Q: The target is an adhesin from Photobacterium, possibly a single domain of it, with this sequence: MYAINNDYYRGEITINTTISGSGVVQGYCWCLSSTSTTITIEIAEDQTIDSESLPLVGYGCSGWIYELPVTFEPDKIEVIIDTAMRLFRENKLIYLPAVTCSCSDL

The starting binder is this nanobody: EVQLVESGGGLVQAGGSLRLSCVASGITISDHVMAWYRQPPGNERDWVATIMGDDTFYADSVKGRFTVSRDNAKNTLYLQMNSLEPEDTATYYCWDLIYRIWGQGTLVTVSS

Structure prediction before any mutation:
């Protein structure tokens, strides 16, 4: 686990067999999760939601999502997060309302 | 109108090389996260490579053989494919993360 803290966002990252993280950007909570081929960053629109709370974006809250199809590389995680946060500031992330989970696509 | 058009596919013998192109129009791709996917005949679309700024990422199956790059002056994404194998046979698609759009694809056939 290590911390990221800069002028735009802050958070904590845990690196095991997968990577996870959580923090705050412009007062919004965010989380990071990974699979073997995808890194996902979600930012909750409701600023009263703690990053440790459930639900996540698309399950029980609305917000923004960044899905990157990559193989995990630990030394590039900060550039991945920085890119997601830049896109968030530029209003280029996909917005998902709480009810548009695509899980039904199977 | 935003559009991605792939080209450069064809028939090549195993061990050969091809370079695919994806020309973007209606957007400037220099600051976009973009990817290549491929769909082998009768199978699901698989991730191949991603470019994010100056950083590149590759599926294990293509690492060391394929190189993704971008020419900002031509607004074009490239996939250089070397040491091709029959299992690389697929329709290759360009994808833009920001607009979530696909090109129409270009077929690559690798014969043994």
């Amino acid at each position: 686990m290590y911390a990221i803290n800069n002028d735009y966002y802050r958070g904590e990252i845990t690196i095991n067999t997968t990577i996870s993280g959580s923090g705050v950007v412009q007062g919004y909570c965010w989380c990071l999760s990974s699979t073997s081929t995808t890194i996902t960053i979600e930012i909750a629109e409701d600023q009263t939601i703690d990053s440790e709370s459930l639900p996540l974006v698309g399950y029980g809250c609305s917000g923004w999502i960044y899905e990157l199809p990559v193989t995990f590389e630990p030394d590039k995680i900060e550039v991945i997060i920085d890119t997601a946060m830049r896109l968030f500031r530029e209003n280029k992330l996909i917005y998902l309302p709480a009810v548009t989970c695509s899980c039904s696509d199977l | 109108e935003v559009q991605l058009v792939e080209s450069g596919g064809g028939l090549v013998q195993a061990g050969g090389s091809l370079r695919l192109s994806c020309v973007a129009s209606g957007i400037t791709i220099s600051d976009h996260v973009m990817a290549w996917y491929r769909q082998p005949p009768g199978n699901e679309r698989d991730w191949v490579a991603t470019i994010m700024g100056d950083d590149t990422f590759y599926a294990d199956s293509v690492k060391g053989r394929f190189t993704v790059s971008r020419d900002n002056a031509k607004n074009t994404l490239y996939l250089q494919m070397n040491s091709l194998e029959p299992e690389d046979t697929a329709t290759y698609y360009c994808w833009d993360l920001i607009y979530r759009i696909w090109g129409q694809g270009t077929l690559v056939t690798v014969s043994s």

A: Every structure and outcome here reflects how a prediction model sees the interface, and none is a laboratory measurement.

Q: With each chain numbered sequentially, not by an antibody scheme, what does the binder edit Met52→Phe do?

A: Met52, in CDR2, rests against the target's Leu68, Val79, Ile80 and Thr83. The mutant is expected to be a much weaker binder than the parent sequence. It has no reliably predicted position on the target, so its contacts are unknown. The patch is mostly nonpolar, but a rigid ring may be too bulky for a space that flexible methionine can adapt to.

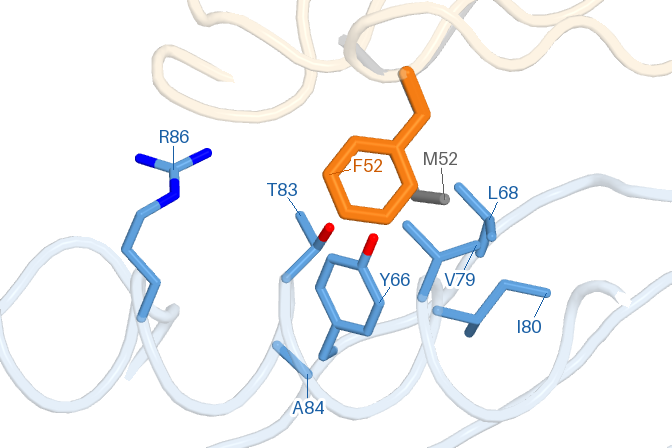
Met52→Phe is overlaid on the parent pose near Leu68, Val79, Ile80 and Thr83, with the old side chain gray, the new one orange and target residues blue. The close-ups each come from a single predicted structure, whose polar contacts are dashed; the text follows the consensus of the predictions, so the two can differ.

Q: What about Phe57→His, in the same loop?

A: Phe57 lies against Val70, Lys76 and Ile80 of the target. Predicted binding is far weaker with histidine, and the model cannot place the binder with confidence. A smaller, more polar ring is probably a poor match for two aliphatic side chains and the hydrocarbon stem of a lysine.

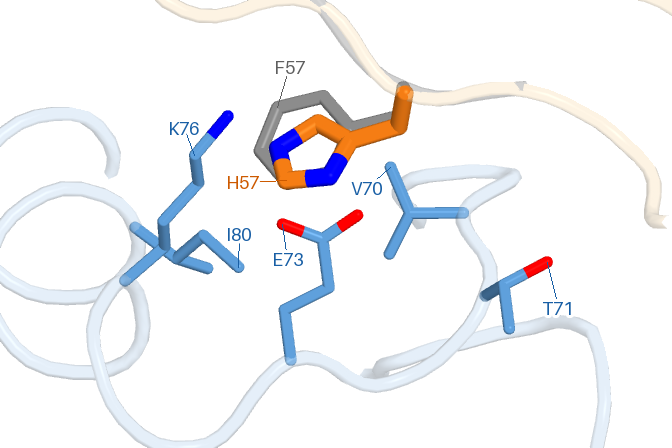
Phe57→His is superimposed on the parent pose beside the target's Val70, Lys76 and Ile80.

Q: How does Asp55→Met fare?

A: Asp55 in CDR2 forms a salt bridge with the target's Lys76. The mutant is about level by the score, so the parent sequence stays. Methionine leans on the target's Lys76 and Val79, while the binder's Thr50 loses contact with the target's Val70. The new packing may offset the lost charge pair, or that pair may contribute little.

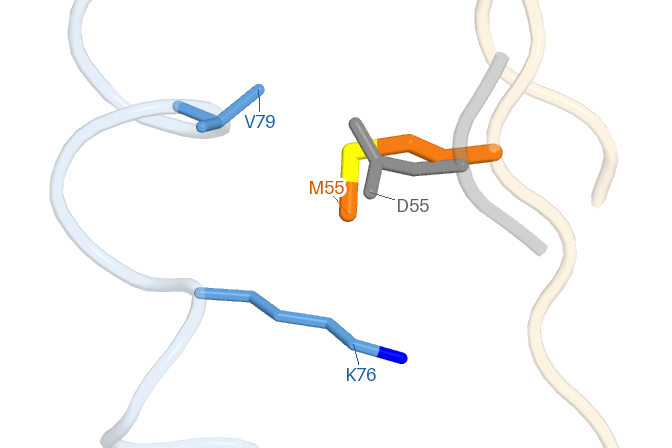
Asp55→Met is shown with the target's Lys76 and Val79.

Q: What happens in CDR3 with Ile98→Arg?

A: Ile98 contacts the target's Leu87 and Lys92. The edit is predicted to diminish binding sharply, and no dependable arrangement of the complex emerges. Arginine would bring a positive charge close to that lysine while removing a compact nonpolar partner for the leucine, and either could hurt.

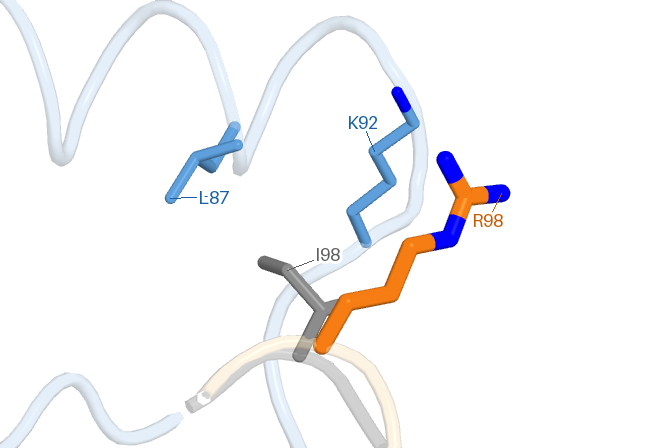
Ile98→Arg is laid over the parent pose next to the target's Leu87 and Lys92.

Q: And Ile98→Gln?

A: This replaces the same contacts with Leu87 and Lys92 of the target by an uncharged polar side chain. The mutant is far inferior by the score, and its placement is uncertain. Charge repulsion cannot explain both results, so the likelier common cause is the loss of isoleucine's branched hydrophobic surface.

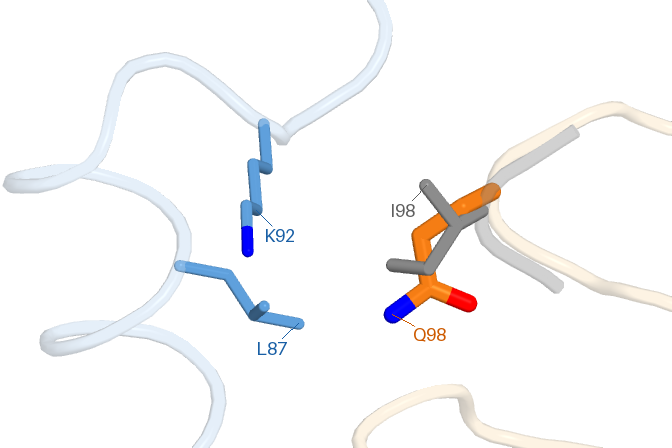
Ile98→Gln appears beside the target's Leu87 and Lys92.

Q: What comes of Ala59→Gly?

A: Ala59, in CDR2, only grazes the target's Thr71. Predicted binding is essentially unchanged, and the edit is not kept. Glycine makes no consistent contact with the target, which suggests that alanine's methyl group adds little at this edge of the interface.

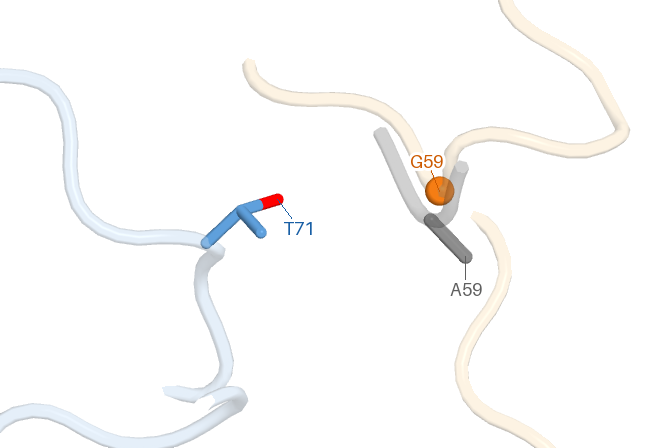
Ala59→Gly is shown near the target's Thr71.

Q: How does Phe57→Arg compare with the parent sequence?

A: It removes the ring that meets the target's Val70, Lys76 and Ile80. This mutant is expected to be a weaker binder, and the model leaves its binding mode unresolved. Arginine is long and has a flat tip, but its charge probably suits neither the nonpolar residues nor the lysine.

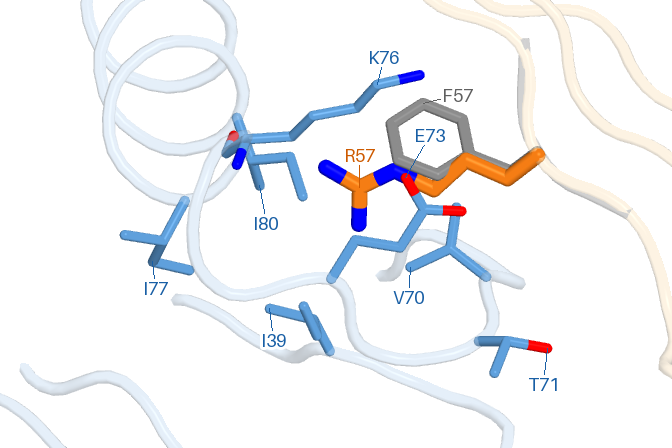
Phe57→Arg is overlaid on the parent pose among the target's Val70, Glu73, Lys76 and Ile80.

Q: What does Tyr58→Asn do next door?

A: Tyr58 in CDR2 makes a hydrogen bond to the target's Thr71 through its backbone. The two designs are roughly tied by the score, and tyrosine stays. Asn58 just brushes that threonine, so neither the ring nor the hydrogen bond seems essential.

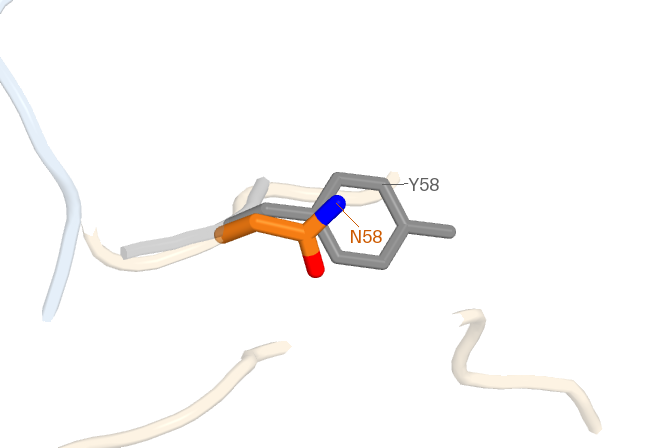
Tyr58→Asn is shown with no target residue near enough to draw.

Q: What about Phe57→Trp?

A: Phenylalanine's partners are again Val70, Lys76 and Ile80 on the target. The edit is predicted to boost binding greatly, and this mutant becomes the parent sequence. Trp57 keeps those partners and also reaches the target's Thr71 and Glu73. Elsewhere, the binder's Thr50 loses its contact with Val70, and the binder's Asp55 loses its salt bridge to Lys76. The broader indole ring probably covers enough extra surface, where a target loop meets a helix, to outweigh both losses.

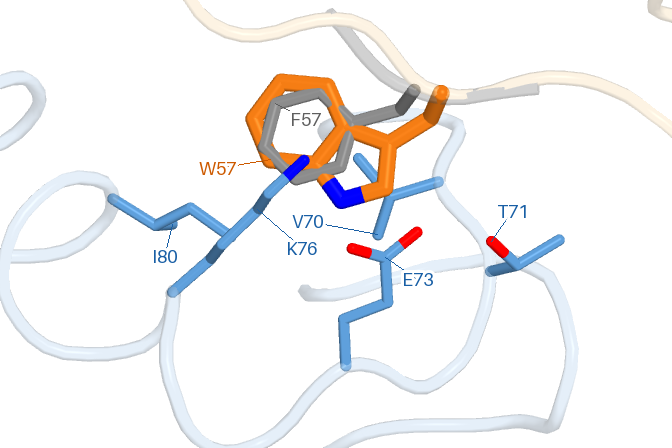
Phe57→Trp is shown with the target's Val70, Thr71, Glu73, Lys76 and Ile80.

Q: With Trp57 in place, what is the effect of Ala35→His?

A: Ala35, in CDR1, makes only glancing contact with the target's Pro69. Predicted binding is much weaker, with no trustworthy model of the complex. A faint contact need not mean spare room: histidine may crowd the proline or neighboring side chains of the binder itself.

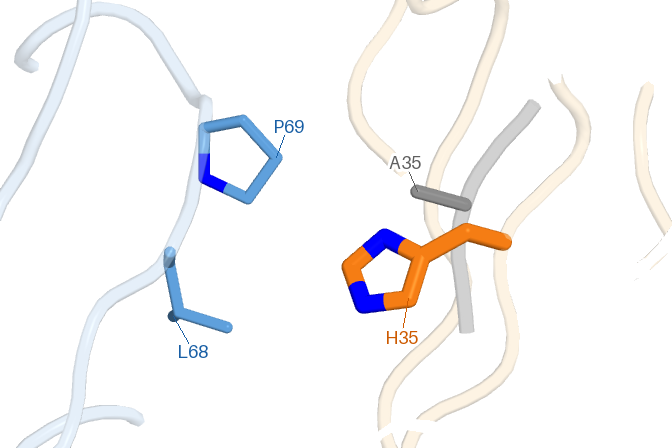
Ala35→His appears near the target's Leu68 and Pro69.

Q: And Trp57→Tyr?

A: Trp57 spans the target's Val70, Thr71, Glu73, Lys76 and Ile80. By the score, the tyrosine mutant is far inferior, and its docking is uncertain. Being aromatic is apparently not enough. Tyrosine offers less ring surface, and its hydroxyl may lack a good partner here.

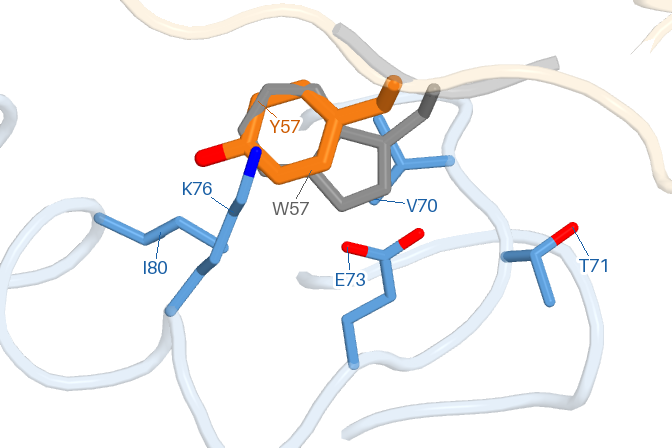
Trp57→Tyr is shown among the target's Val70, Thr71, Glu73, Lys76 and Ile80.

Q: What does Thr50→Ser change?

A: Thr50 in CDR2 forms a hydrogen bond with the backbone of the target's Pro69. The mutant is expected to be a far weaker binder, and the model settles on no convincing placement. Serine keeps a hydroxyl but lacks threonine's methyl group, which may hold that hydroxyl in position or fill space beside the target's strand.

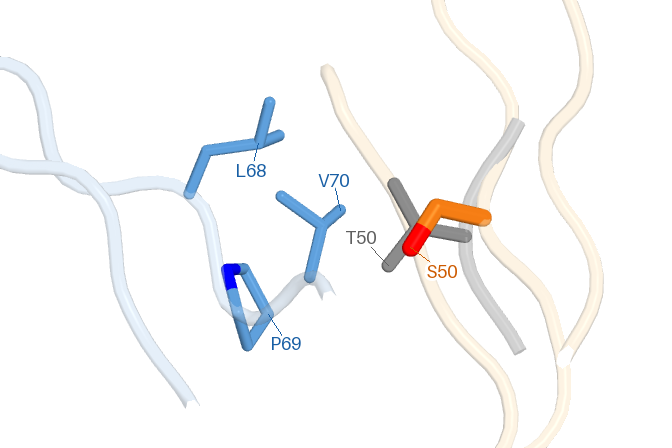
Thr50→Ser is shown with the target's Leu68, Pro69 and Val70.

Q: How does Trp57→Ser turn out?

A: It takes away the indole that covers Val70, Thr71, Glu73, Lys76 and Ile80 of the target. The edit is predicted to diminish binding severely. No new contacts can be assigned with confidence, but a small polar side chain would presumably leave most of that surface bare.

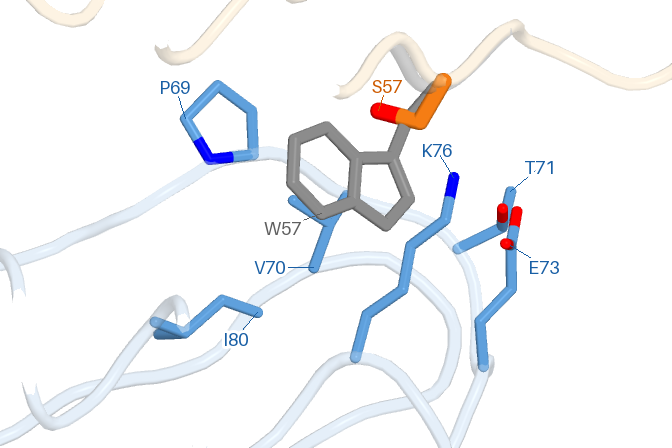
Trp57→Ser is superimposed on the parent pose near the target's Val70, Thr71, Glu73, Lys76 and Ile80.

Q: What happens with Met52→Asp?

A: In the current parent sequence, Met52 touches Val79, Ile80 and Thr83 on a target helix. Predicted binding is stronger with aspartate, so the edit is carried forward alongside Trp57. Asp52 sits against Thr83 and forms a hydrogen bond with it. The binder's Thr50 and Asp55 gain contacts with the target's Leu68 and Val79 respectively, while Trp57 lets go of the target's Thr71. A short side chain that accepts a hydrogen bond may let the loop settle more closely, which would also fit the poor result for bulky phenylalanine.

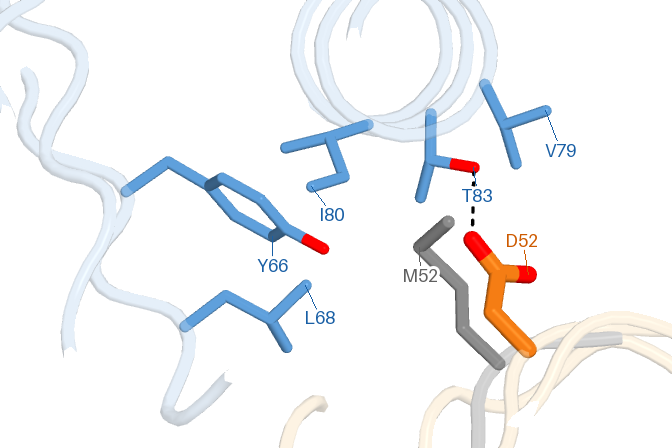
Met52→Asp is shown with the target's Leu68, Val79, Ile80 and Thr83.

Q: On that background, what about Tyr58→Phe?

A: Tyr58 now only skims the target's Thr71. Predicted binding stays about the same, and the parent sequence is retained. Phe58 makes a similarly marginal contact, and the binder's Asp31 loses a backbone hydrogen bond to the target's Arg86. As with asparagine, the side chain at this position appears to matter little.

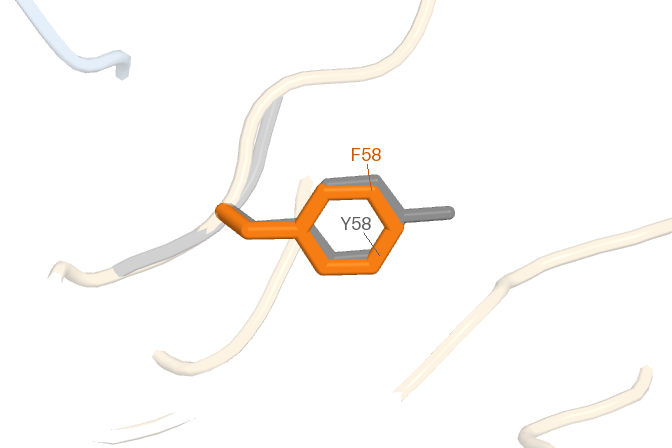
Tyr58→Phe is shown without target residues, as none lies close enough.

Q: What does Trp57→Val do?

A: Here Trp57 rests on the target's Val70, Glu73, Lys76 and Ile80. The valine mutant is expected to be a much weaker binder, and where it would sit is unclear. Valine is hydrophobic but probably too short to bridge these residues as the flat indole does.

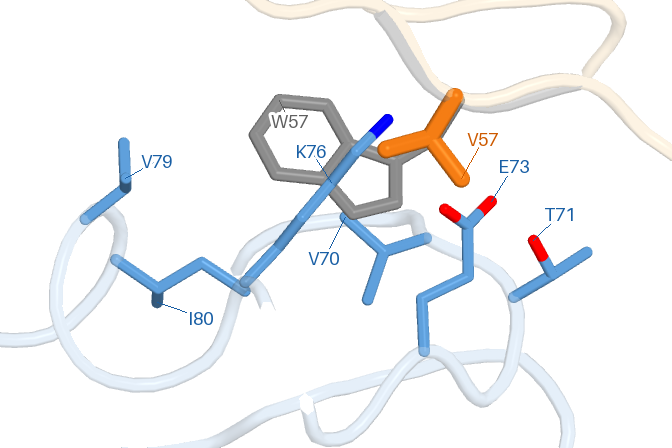
Trp57→Val is laid over the parent pose beside the target's Val70, Glu73, Lys76 and Ile80.

Q: And Thr50→Ile?

A: Thr50 now touches the target's Leu68 and still forms its hydrogen bond with the backbone of Pro69. The mutant is far inferior by the score. Ile50 presses against Pro69 but cannot make that bond, and the binder's Asp31 loses its backbone hydrogen bond to the target's Arg86. Together with the serine result, this suggests that the site needs both threonine's hydroxyl and its compact branched shape.

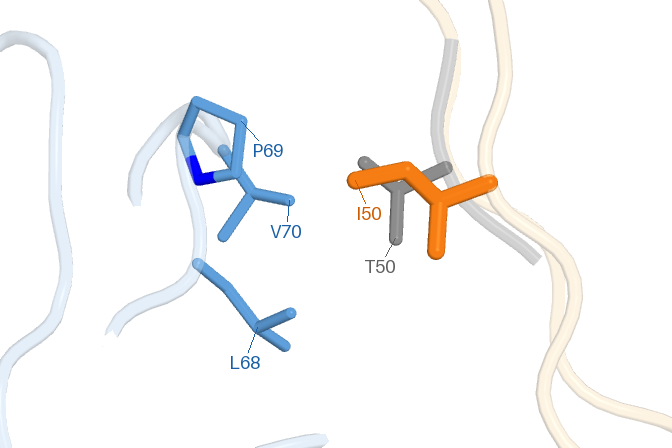
Thr50→Ile appears with the target's Leu68, Pro69 and Val70.

Q: Which design comes out best overall?

A: The Met52→Asp/Phe57→Trp mutant does. Its predicted binding is far stronger than that of the starting nanobody, and its interface is modelled with confidence. Its sequence is: EVQLVESGGGLVQAGGSLRLSCVASGITISDHVMAWYRQPPGNERDWVATIDGDDTWYADSVKGRFTVSRDNAKNTLYLQMNSLEPEDTATYYCWDLIYRIWGQGTLVTVSS

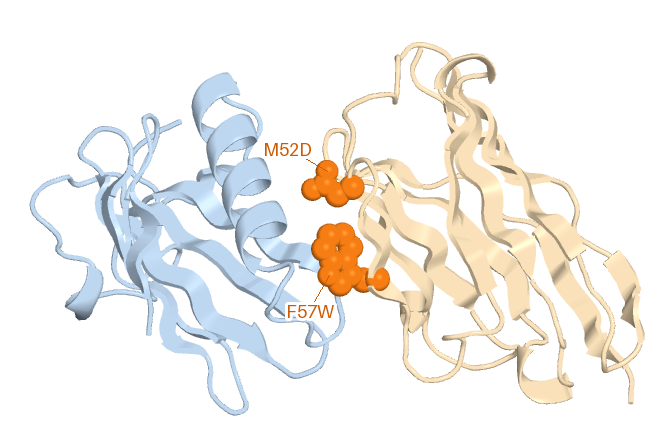
The whole final complex shows the target in pale blue and the binder in pale orange, with the Met52→Asp/Phe57→Trp side chains as orange spheres.

Q: What does this target want from a binder?

A: The predictions favor a CDR2 that combines broad packing with well-placed hydrogen bonds. That means tryptophan at binder position 57 over the target's Val70, Glu73, Lys76 and Ile80, aspartate at 52 paired with the target's Thr83, and threonine at 50 bonded to the backbone of the target's Pro69. In CDR3 they favor nonpolar Ile98 against the target's Leu87. The binder's Asp31, Trp47, Thr56, Leu97 and Arg100 also make contact, though no mutant tests them, while positions 55, 58 and 59 tolerate the edits tried without gain.

The predictions argue against smaller or charged replacements for Trp57, a bulky ring at 35 or 52, a polar side chain at 98, and giving up either the hydroxyl or the methyl group of Thr50.